The binder covered a mostly helical surface of the target, a Peptidase M15C domain-containing protein.

Target sequence: MKLSEKRALFTQLLAQLILWAGTQDRVSVALDQVKRTQAEADANAKSGAGIRNSLHLLGLAGDLILYKDGKYMDKSEDYKFLGDYWKSLHPLCRWGGDFKSRPDGNHFSLEHEGVQ

Starting binder, a 122-residue nanobody: QVQLQESGGGLVQAGGSLRLSCAVSGSDFEDYNMGWYRQAPGKQREFVASINTEGRLVYRDSVKGRFTISRDNAKNTVYLQMNSLKPEDTAVYYCNALRIDTSLGRIVGNYWGQGTQVTVSS

In silico complex, binder last:
Amino acid sequence: MKLSEKRALFTQLLAQLILWAGTQDRVSVALDQVKRTQAEADANAKSGAGIRNSLHLLGLAGDLILYKDGKYMDKSEDYKFLGDYWKSLHPLCRWGGDFKSRPDGNHFSLEHEGVQ
Amino acid sequence: QVQLQESGGGLVQAGGSLRLSCAVSGSDFEDYNMGWYRQAPGKQREFVASINTEGRLVYRDSVKGRFTISRDNAKNTVYLQMNSLKPEDTAVYYCNALRIDTSLGRIVGNYWGQGTQVTVSS
């Protein structure tokens, strides 16, 4: 699959996840960061806030903000139901809450060339 | 063209059981992520359960342990076994089929059935 095709697939799957979240009682989601600039990735790598070669650079990752009853949810475990559905959509779907060294429950991506 | 037909709805007392079926016409059933949704009057349509092409299951939290989704690829049918039914499970239940073409990088099919009424009396 070409990168352009994978970016289009990611966009459609993220849209499906967002719409699916709306079928959950008293839940809403908002987009956080999707595509990231190289400068942001470099700064995040220096501070330890992220990795320099993030899939956000390729448009293959996106972050969601979860609200339950209007309350912001800030723990990776709170996002597990979104992660479980995301992983059910496609074999390449990866949920950041599964990451061993840097769990990140608000992160949703398509694996690309071994990067999650 | 894919067509979905639900059956097995009806009236049941609380604590009872029903088994819903969704027959899927057309080819390539094994390539579809199958799901059940429900909608009560005046409410938004809500997710109930799904089973993907590899058998991965997802359930709405309020039905875990009570409902079981399954599929029979030889019969082109998806099922929802509903046990320990409660009045709040009352809704029209819809079958959904979602196909993603990984070579084209797009959703190529998203089909819905006509629905079957489930009514749980107290």
């Amino acid at each position: 699959m070409k990168l352009s095709e994978k970016r289009a697939l990611f966009t459609q799957l993220l849209a499906q996840l967002i719409l699916w979240a709306g079928t959950q009682d008293r839940v809403s989601v908002a987009l956080d960061q999707v595509k990231r600039t190289q400068a942001e990735a470099d700064a995040n790598a220096k501070s330890g806030a992220g990795i320099r070669n993030s899939l956000h650079l390729l448009g293959l990752a996106g972050d969601l903000i979860l609200y339950k009853d209007g309350k912001y949810m800030d723990k990776s475990e709170d996002y597990k139901f979104l992660g479980d559905y995301w992983k059910s959509l496609h074999p390449l779907c990866r949920w950041g809450g599964d990451f061993k060294s840097r769990p990140d429950g608000n992160h949703f991506s398509l694996e690309h060339e071994g990067v999650q | 063209q894919v067509q979905l037909q639900e059956s097995g709805g009806g009236l049941v007392q609380a604590g009872g059981s029903l088994r819903l079926s969704c027959a899927v016409s057309g080819s390539d059933f094994e390539d579809y992520n199958m799901g059940w949704y429900r909608q009560a009057p005046g409410k938004q349509r809500e997710f109930v359960a799904s089973i993907n092409t590899e058998g991965r299951l997802v359930y709405r939290d309020s039905v875990k342990g009570r409902f079981t989704i399954s599929r029979d690829n030889a019969k082109n049918t998806v099922y929802l076994q509903m046990n320990s039914l409660k009045p709040e499970d009352t809704a029209v239940y819809y079958c959904n089929a979602l196909r993603i073409d990984t070579s084209l990088g797009r959703i190529v099919g998203n089909y819905w059935g006509q629905g079957t009424q489930v009514t749980v009396s107290s």

Residues are numbered sequentially along each chain, without an antibody scheme. The nanobody's CDR3 lay along the target helix bearing L9, Q12, L13 and Q16, and its framework met W20 and T23 further along. CDR2 faced a second target helix at D84, K87 and S88, just before the loop carrying H90.

All structures and outcomes here were computed, and none was tested by experiment. Each step mutated the working design, the best so far, and only predicted improvements were carried forward.

## Step 1: L98Y + T102L + G105R

In CDR3, L98 rested against target Q16, T102 against H90, and G105 made a backbone hydrogen bond with L9. When these mutations were introduced, predicted binding was greatly weakened. The variant could not be placed reliably on the target. Each new side chain was larger, so crowding was plausible, but no single mutation could be blamed.

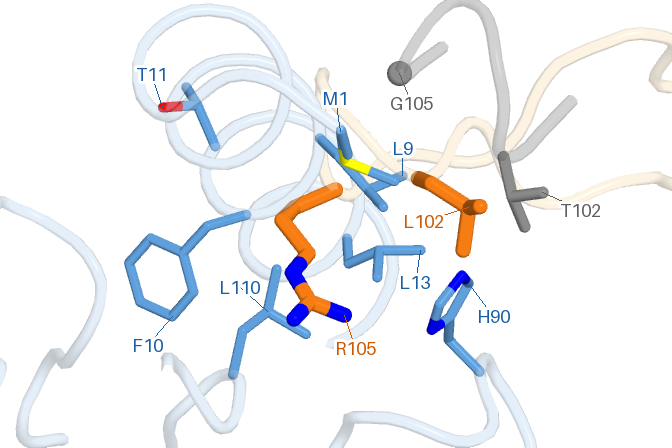
G105R and T102L overlaid on the earlier pose near target M1, L9, L13 and H90, with old side chains gray, new ones orange and target residues blue. Each close-up shows one of several predicted models, with close polar atoms joined by dashes; the text goes by what most predictions agree on, which may be fewer bonds.

## Step 2: N52Q + G105Y + R106Y

N52 in CDR2 hydrogen-bonded to the target's S88 backbone. G105 bonded to L9, and R106 grazed L9 and Q12. Against the working design, the variant was predicted to be at a large disadvantage. No dependable binding mode emerged. Glutamine may have overreached S88, or the adjacent tyrosines may have been too bulky beside the helix.

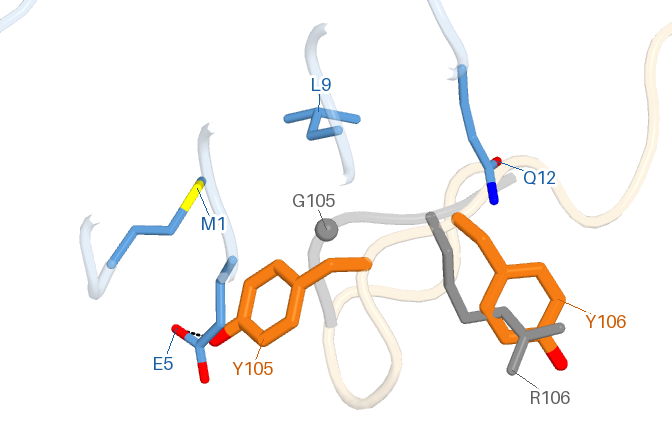
G105Y and R106Y near target M1, E5, L9 and Q12.

## Step 3: L98P

L98, near the base of CDR3, leaned on target Q16. Proline there made the nanobody bind far worse in the prediction, and its placement became uncertain. Proline lacks both leucine's reach and a backbone NH, so it could have removed the contact and distorted the strand leading into the loop.

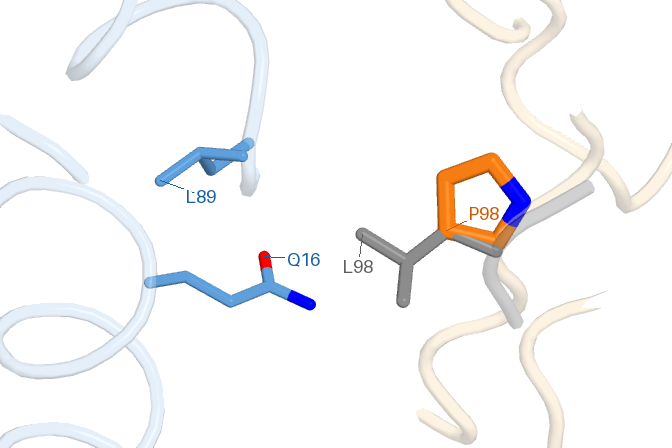
L98P beside target Q16 and L89.

## Step 4: L104F + R106V + I107L

In CDR3, L104 had no lasting contact and R106 skimmed target L9 and Q12. I107 lay against Q12 and made a backbone hydrogen bond to it. With these mutations, predicted binding improved, and the variant became the working design.

F104 rested on target E5, V106 had no consistent partner, and L107 only brushed Q12. Binder N33 gained a hydrogen bond to the S88 backbone and N52 settled against S88, while F47 lost one backbone bond to T23 and G105 lost its bond to L9. The loop seemed to have reseated, with the credit belonging to the set.

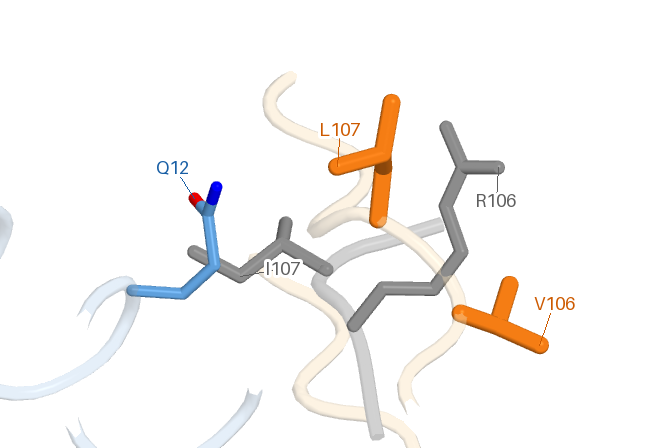
I107L and R106V near target Q12.

## Step 5: N33L + R56H + L107D

N33 in CDR1 held the new bond to target S88. R56 in CDR2 lay against K87 and S88, despite sharing K87's charge, and L107 grazed Q12. The computed comparison strongly favored the working design, and the variant found no convincing pose. Leucine cannot make a side-chain hydrogen bond, one possible cause alongside the shorter histidine and the added charge.

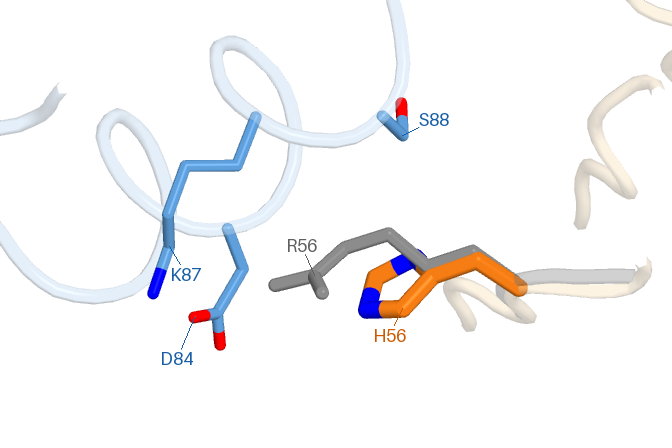
R56H overlaid on the earlier pose, by target D84, K87 and S88.

## Step 6: D101F

D101 in CDR3 made only glancing contact with target L9. Phenylalanine left the nanobody binding no differently in the prediction and was not kept. F101 also just grazed L9. Binder T102 gained contact with M1 and L9, while N52 eased away from S88. The ring apparently found little surface to bury.

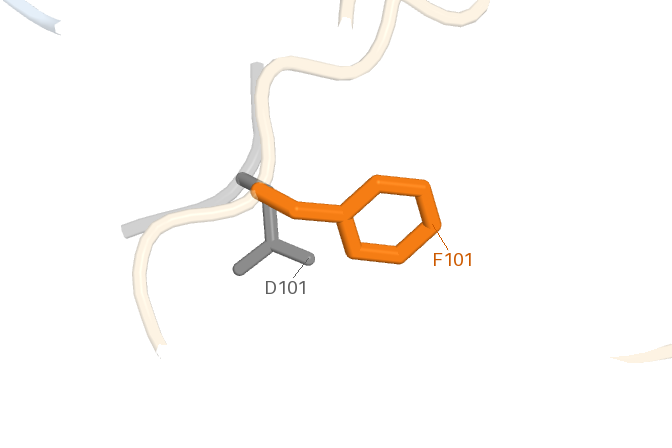
D101F, with no target residue close enough to be drawn.

## Step 7: N52H

N52 sat against target S88 and hydrogen-bonded to its backbone. When histidine was introduced, predicted binding weakened.

H52 kept the bond and reached H90 and P91, but the pose shifted. In the framework, Y37 gained contact with target Y85 and a hydrogen bond to S88, and Q44 met F81. Meanwhile, binder N33 lost its bond to S88, F47 left W20 and R56 moved from K87's charge. The ring probably fitted only by displacing the nanobody, at a cost the new contacts did not repay.

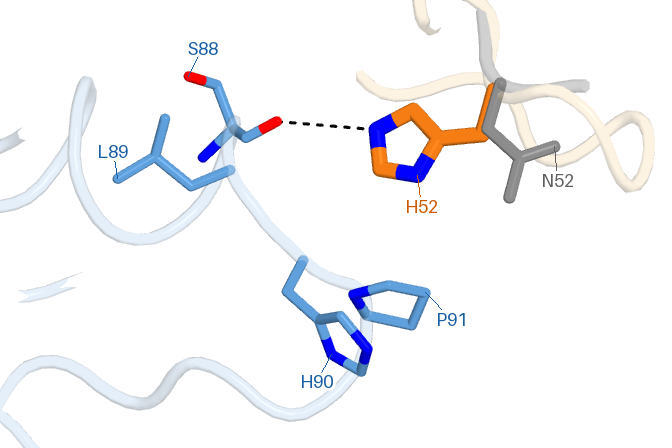
N52H by target S88, L89, H90 and P91, with the old binder overlaid on the new pose.

## Step 8: V58A + T102N + G105E

V58 in CDR2 rested on target Y85, T102 touched H90, and G105 skimmed E5 and A8. Set against the working design, the variant was predicted to fall far behind, with no trustworthy pose. Alanine would cover less of Y85, and glutamate would bring like charge toward E5. Either might have contributed.

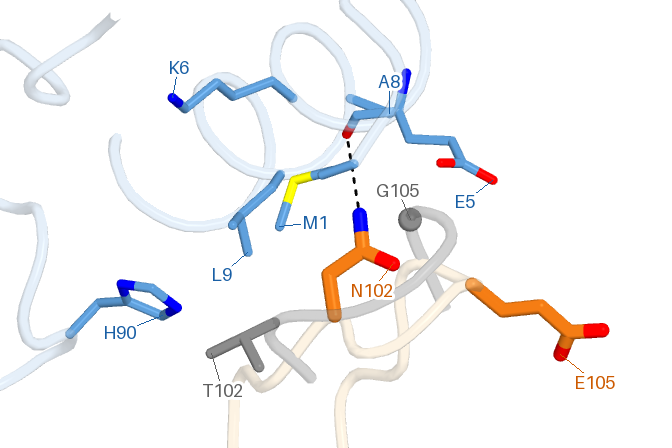
T102N and G105E near target M1, E5, A8, L9 and H90.

## Step 9: V108L

V108 in CDR3 had no persistent contact with the target. Leucine made the nanobody bind better in the prediction and entered the working design. L108 had no persistent contact either, and binder N52 lost its close fit against S88, so the contacts did not explain the gain.

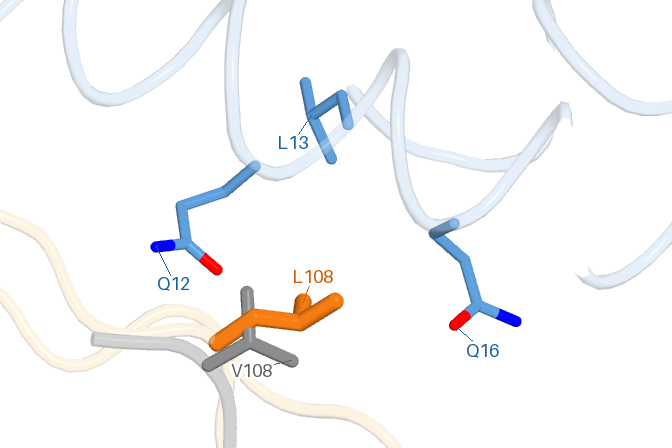
V108L near target Q12, L13 and Q16.

## Step 10: S50N + L98H + L108F

S50 in CDR2 brushed target Y85, L98 rested on Q16, and L108 had no regular partner. When the three mutations were introduced, predicted binding dropped sharply. The complex could not be modelled with confidence. Rigid rings at 98 and 108 may have fitted the helix less well than leucines, though S50N could also have mattered.

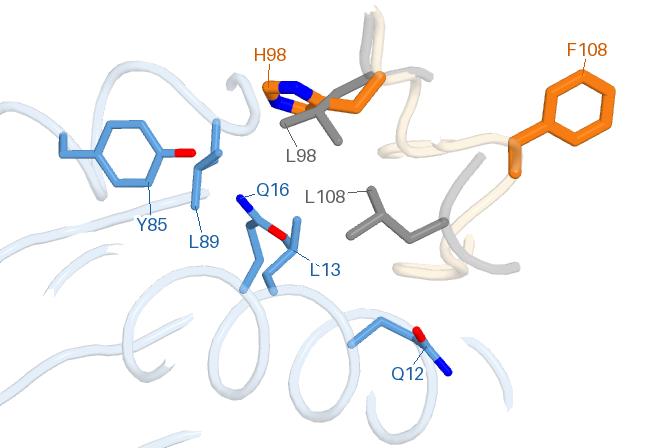
L98H and L108F overlaid on the earlier pose, near target Q12, L13, Q16, Y85 and L89.

## Step 11: S50Y + L98Y + L108Q

These mutations again replaced S50 at the edge of target Y85, L98 on Q16, and the unengaged L108. The working design held a wide predicted advantage, and the variant's position was unresolved. Tyrosines may have overfilled the space near Y85 and Q16, although neither was tested alone.

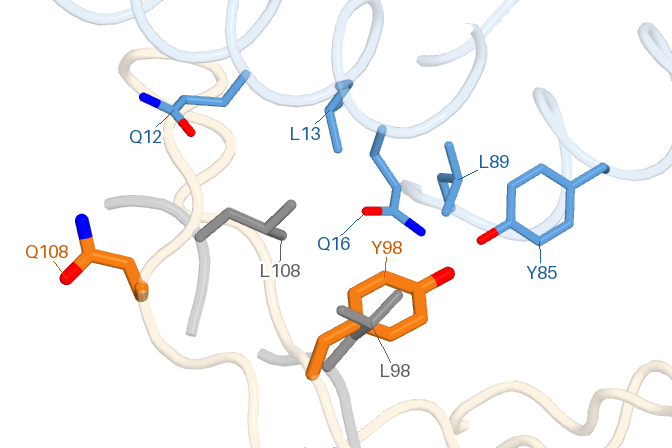
L98Y and L108Q overlaid on the earlier pose, near target Q12, L13, Q16, Y85 and L89.

## Step 12: R56W

R56 lay along target K87 and S88, close to the lysine's positive charge. Tryptophan made the nanobody bind worse in the prediction. W56 rested on P91 instead of K87 and S88. Removing the like charge was evidently not enough, perhaps because a rigid ring could not follow the surface as arginine did.

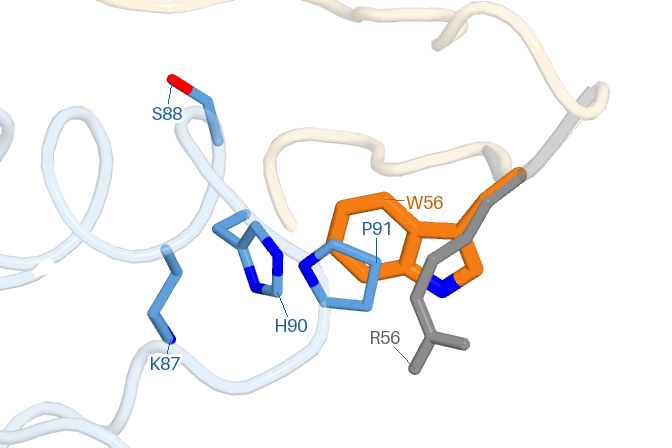
R56W near target K87, S88, H90 and P91, with the old binder overlaid on the new pose.

## Step 13: R56E

This mutation reversed the charge of R56, which lay against target K87 and S88. With glutamate introduced, predicted binding was severely weakened, and no credible pose remained. K87 might seem to invite an acid, but target D84 was also nearby and had formed a salt bridge with R56 in the starting design. Glutamate may have been repelled by D84 while also losing arginine's reach.

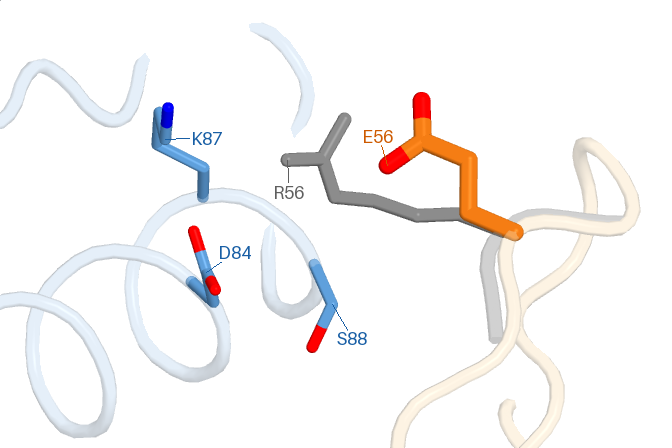
R56E overlaid on the earlier pose, by target D84, K87 and S88.

## Step 14: S50D + R56S + L108Y

S50 grazed target Y85, R56 covered K87 and S88, and L108 lacked a stable contact. The predicted advantage went heavily to the working design, and the variant had no well-defined placement. Serine could hardly span the surface arginine had covered, though the acid at 50 and the ring at 108 were also suspects.

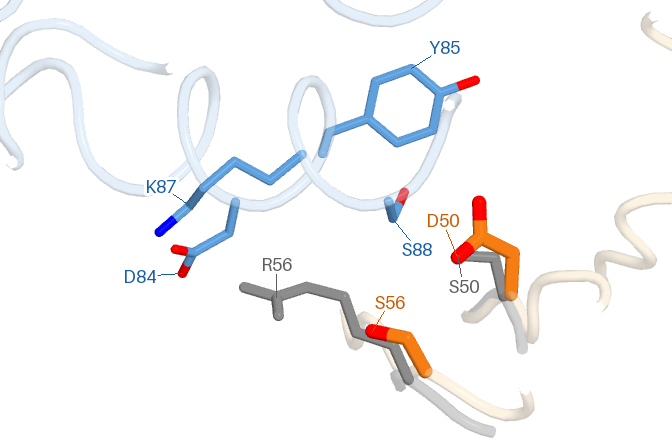
R56S and S50D near target D84, Y85, K87 and S88.

## Step 15: E30P + T102E + N110T

E30 in CDR1 and T102 in CDR3 had no lasting contacts at this stage, and N110 in CDR3 brushed target Q16. Together the mutations made the nanobody bind better in the prediction, and all were carried forward.

P30 stayed clear of the target, E102 grazed M1, and T110 still brushed Q16. The clearer gains lay elsewhere, with binder I100 settling on H90 and L108 on L13. The mutations may have acted indirectly, through loop shape, and their contributions could not be separated.

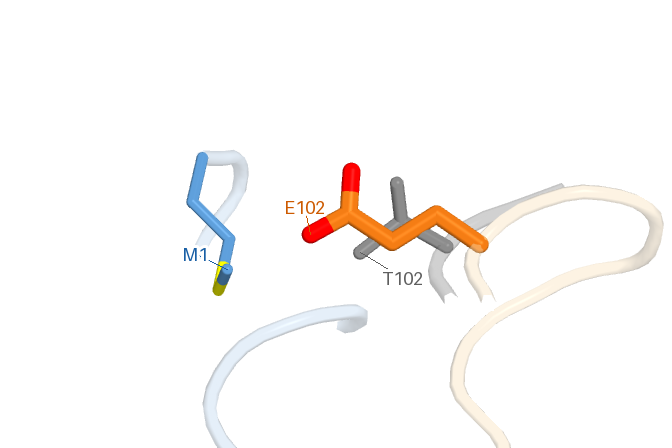
T102E near target M1.

## Step 16: R56K + V106F + T110N

R56 lay on target K87 and S88, V106 now nestled against E5, A8 and L9, and T110 skimmed Q16. When these mutations were introduced, predicted binding fell steeply.

K56 still touched K87 and S88, and N110 still skimmed Q16, but F106 merely grazed Q12. Binder E102 gained contact with H90, while I100 left L9 and H90 and N33 lost its bond to S88. Phenylalanine may have been too large for valine's niche, although it was not tested alone.

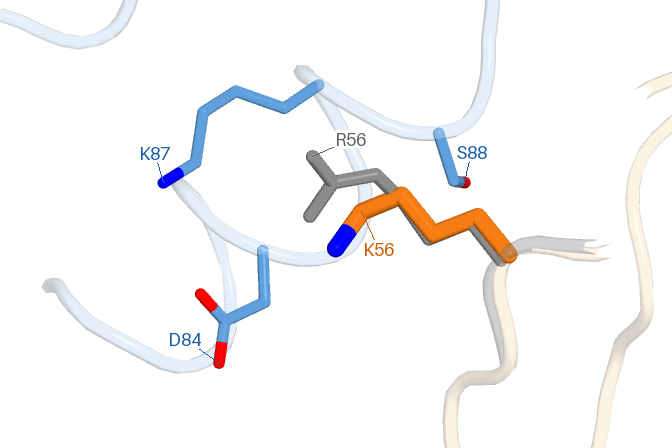
R56K beside target D84, K87 and S88.

## Step 17: N33Y + L107N + L108M

N33 hydrogen-bonded to the target backbone at S88 and L89, and L107 brushed Q12. L108 now lay against Q12, L13 and Q16, with a backbone hydrogen bond to Q12. Compared with the working design, the variant was predicted to be much poorer and could not be positioned reliably. Tyrosine was unlikely to reproduce asparagine's short-range bonds, and methionine may have fitted the helix less snugly.

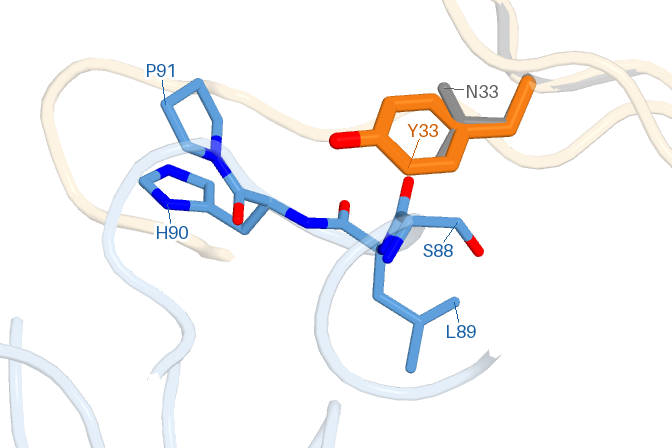
N33Y overlaid on the earlier pose, near target S88, L89, H90 and P91.

## Step 18: L57T

L57 in CDR2 made no sustained contact with the target. Threonine made no appreciable difference to predicted binding and was not adopted. T57 also stayed out of contact, which probably explained the tolerance, although binder N33 lost its bond to S88.

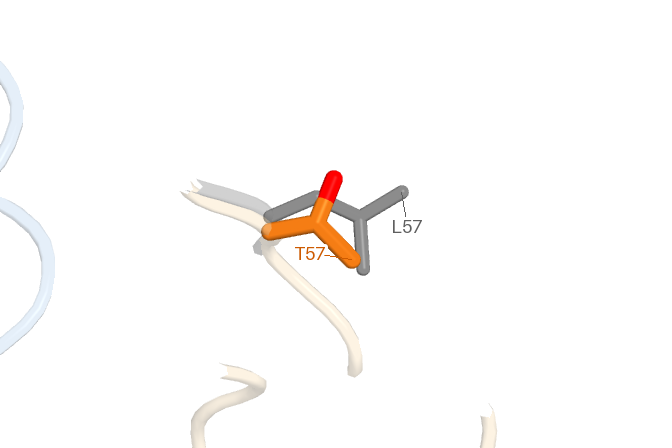
L57T, with no target residue near enough to be shown.

## Step 19: N52F + R56D + L108I

N52 bonded to the target's S88 backbone, R56 lay along K87 and S88, and L108 rested on Q12, L13 and Q16. With these mutations introduced, predicted binding was much weaker, and no reliable complex emerged. A ring at 52 and an acid at 56 had each been unfavorable alone, so similar problems probably recurred, leaving isoleucine's effect unknown.

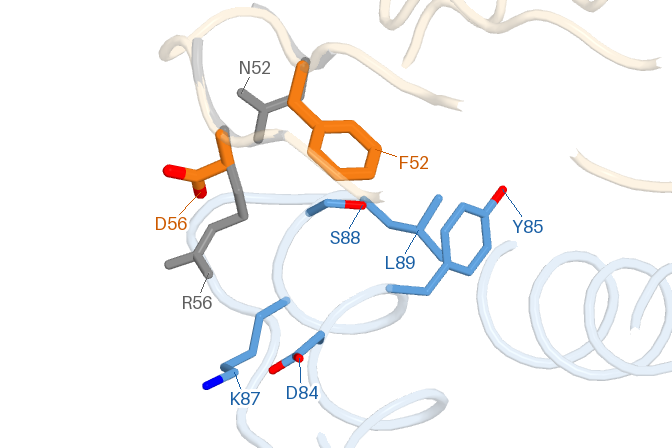
N52F and R56D overlaid on the earlier pose, near target D84, Y85, K87, S88 and L89.

## The final design

The best design came from step 15 and carried E30P + T102E + L104F + R106V + I107L + V108L + N110T. Its interface was modelled with confidence, and it was predicted to bind far better than the start.

Final sequence: QVQLQESGGGLVQAGGSLRLSCAVSGSDFPDYNMGWYRQAPGKQREFVASINTEGRLVYRDSVKGRFTISRDNAKNTVYLQMNSLKPEDTAVYYCNALRIDESFGVLLGTYWGQGTQVTVSS

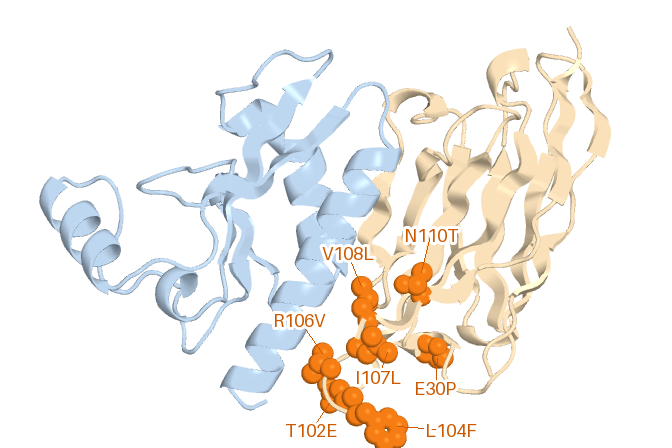
The whole final complex, with the target pale blue, the binder pale orange and side chains that differ from the start as orange spheres.

Along the target's first helix, the predictions favored medium-sized aliphatic side chains in CDR3: L98 on Q16, I100 on L9 and the nearby loop's H90, V106 on E5, A8 and L9, and L108 on Q12, L13 and Q16. The framework held the far end, with F47 on W20, Y37 on T23, and hydrogen bonds from F47 and R60 to the T23 backbone.

At the second helix, they favored compact hydrogen-bond donors, N33 and N52, for the target backbone around S88 and L89, with V58 against Y85. Arginine was preferred at binder position 56 despite the neighboring K87, so a single charge pair was a poor guide.

The predictions argued against proline at 98, histidine at 52, and tryptophan or glutamate at 56. Aromatic rings at 33, 98, 106 and 108, and replacements for S50 or G105, also fared badly, though only in combinations. Binder positions 57 and 101 tolerated the changes tried but offered no predicted gain.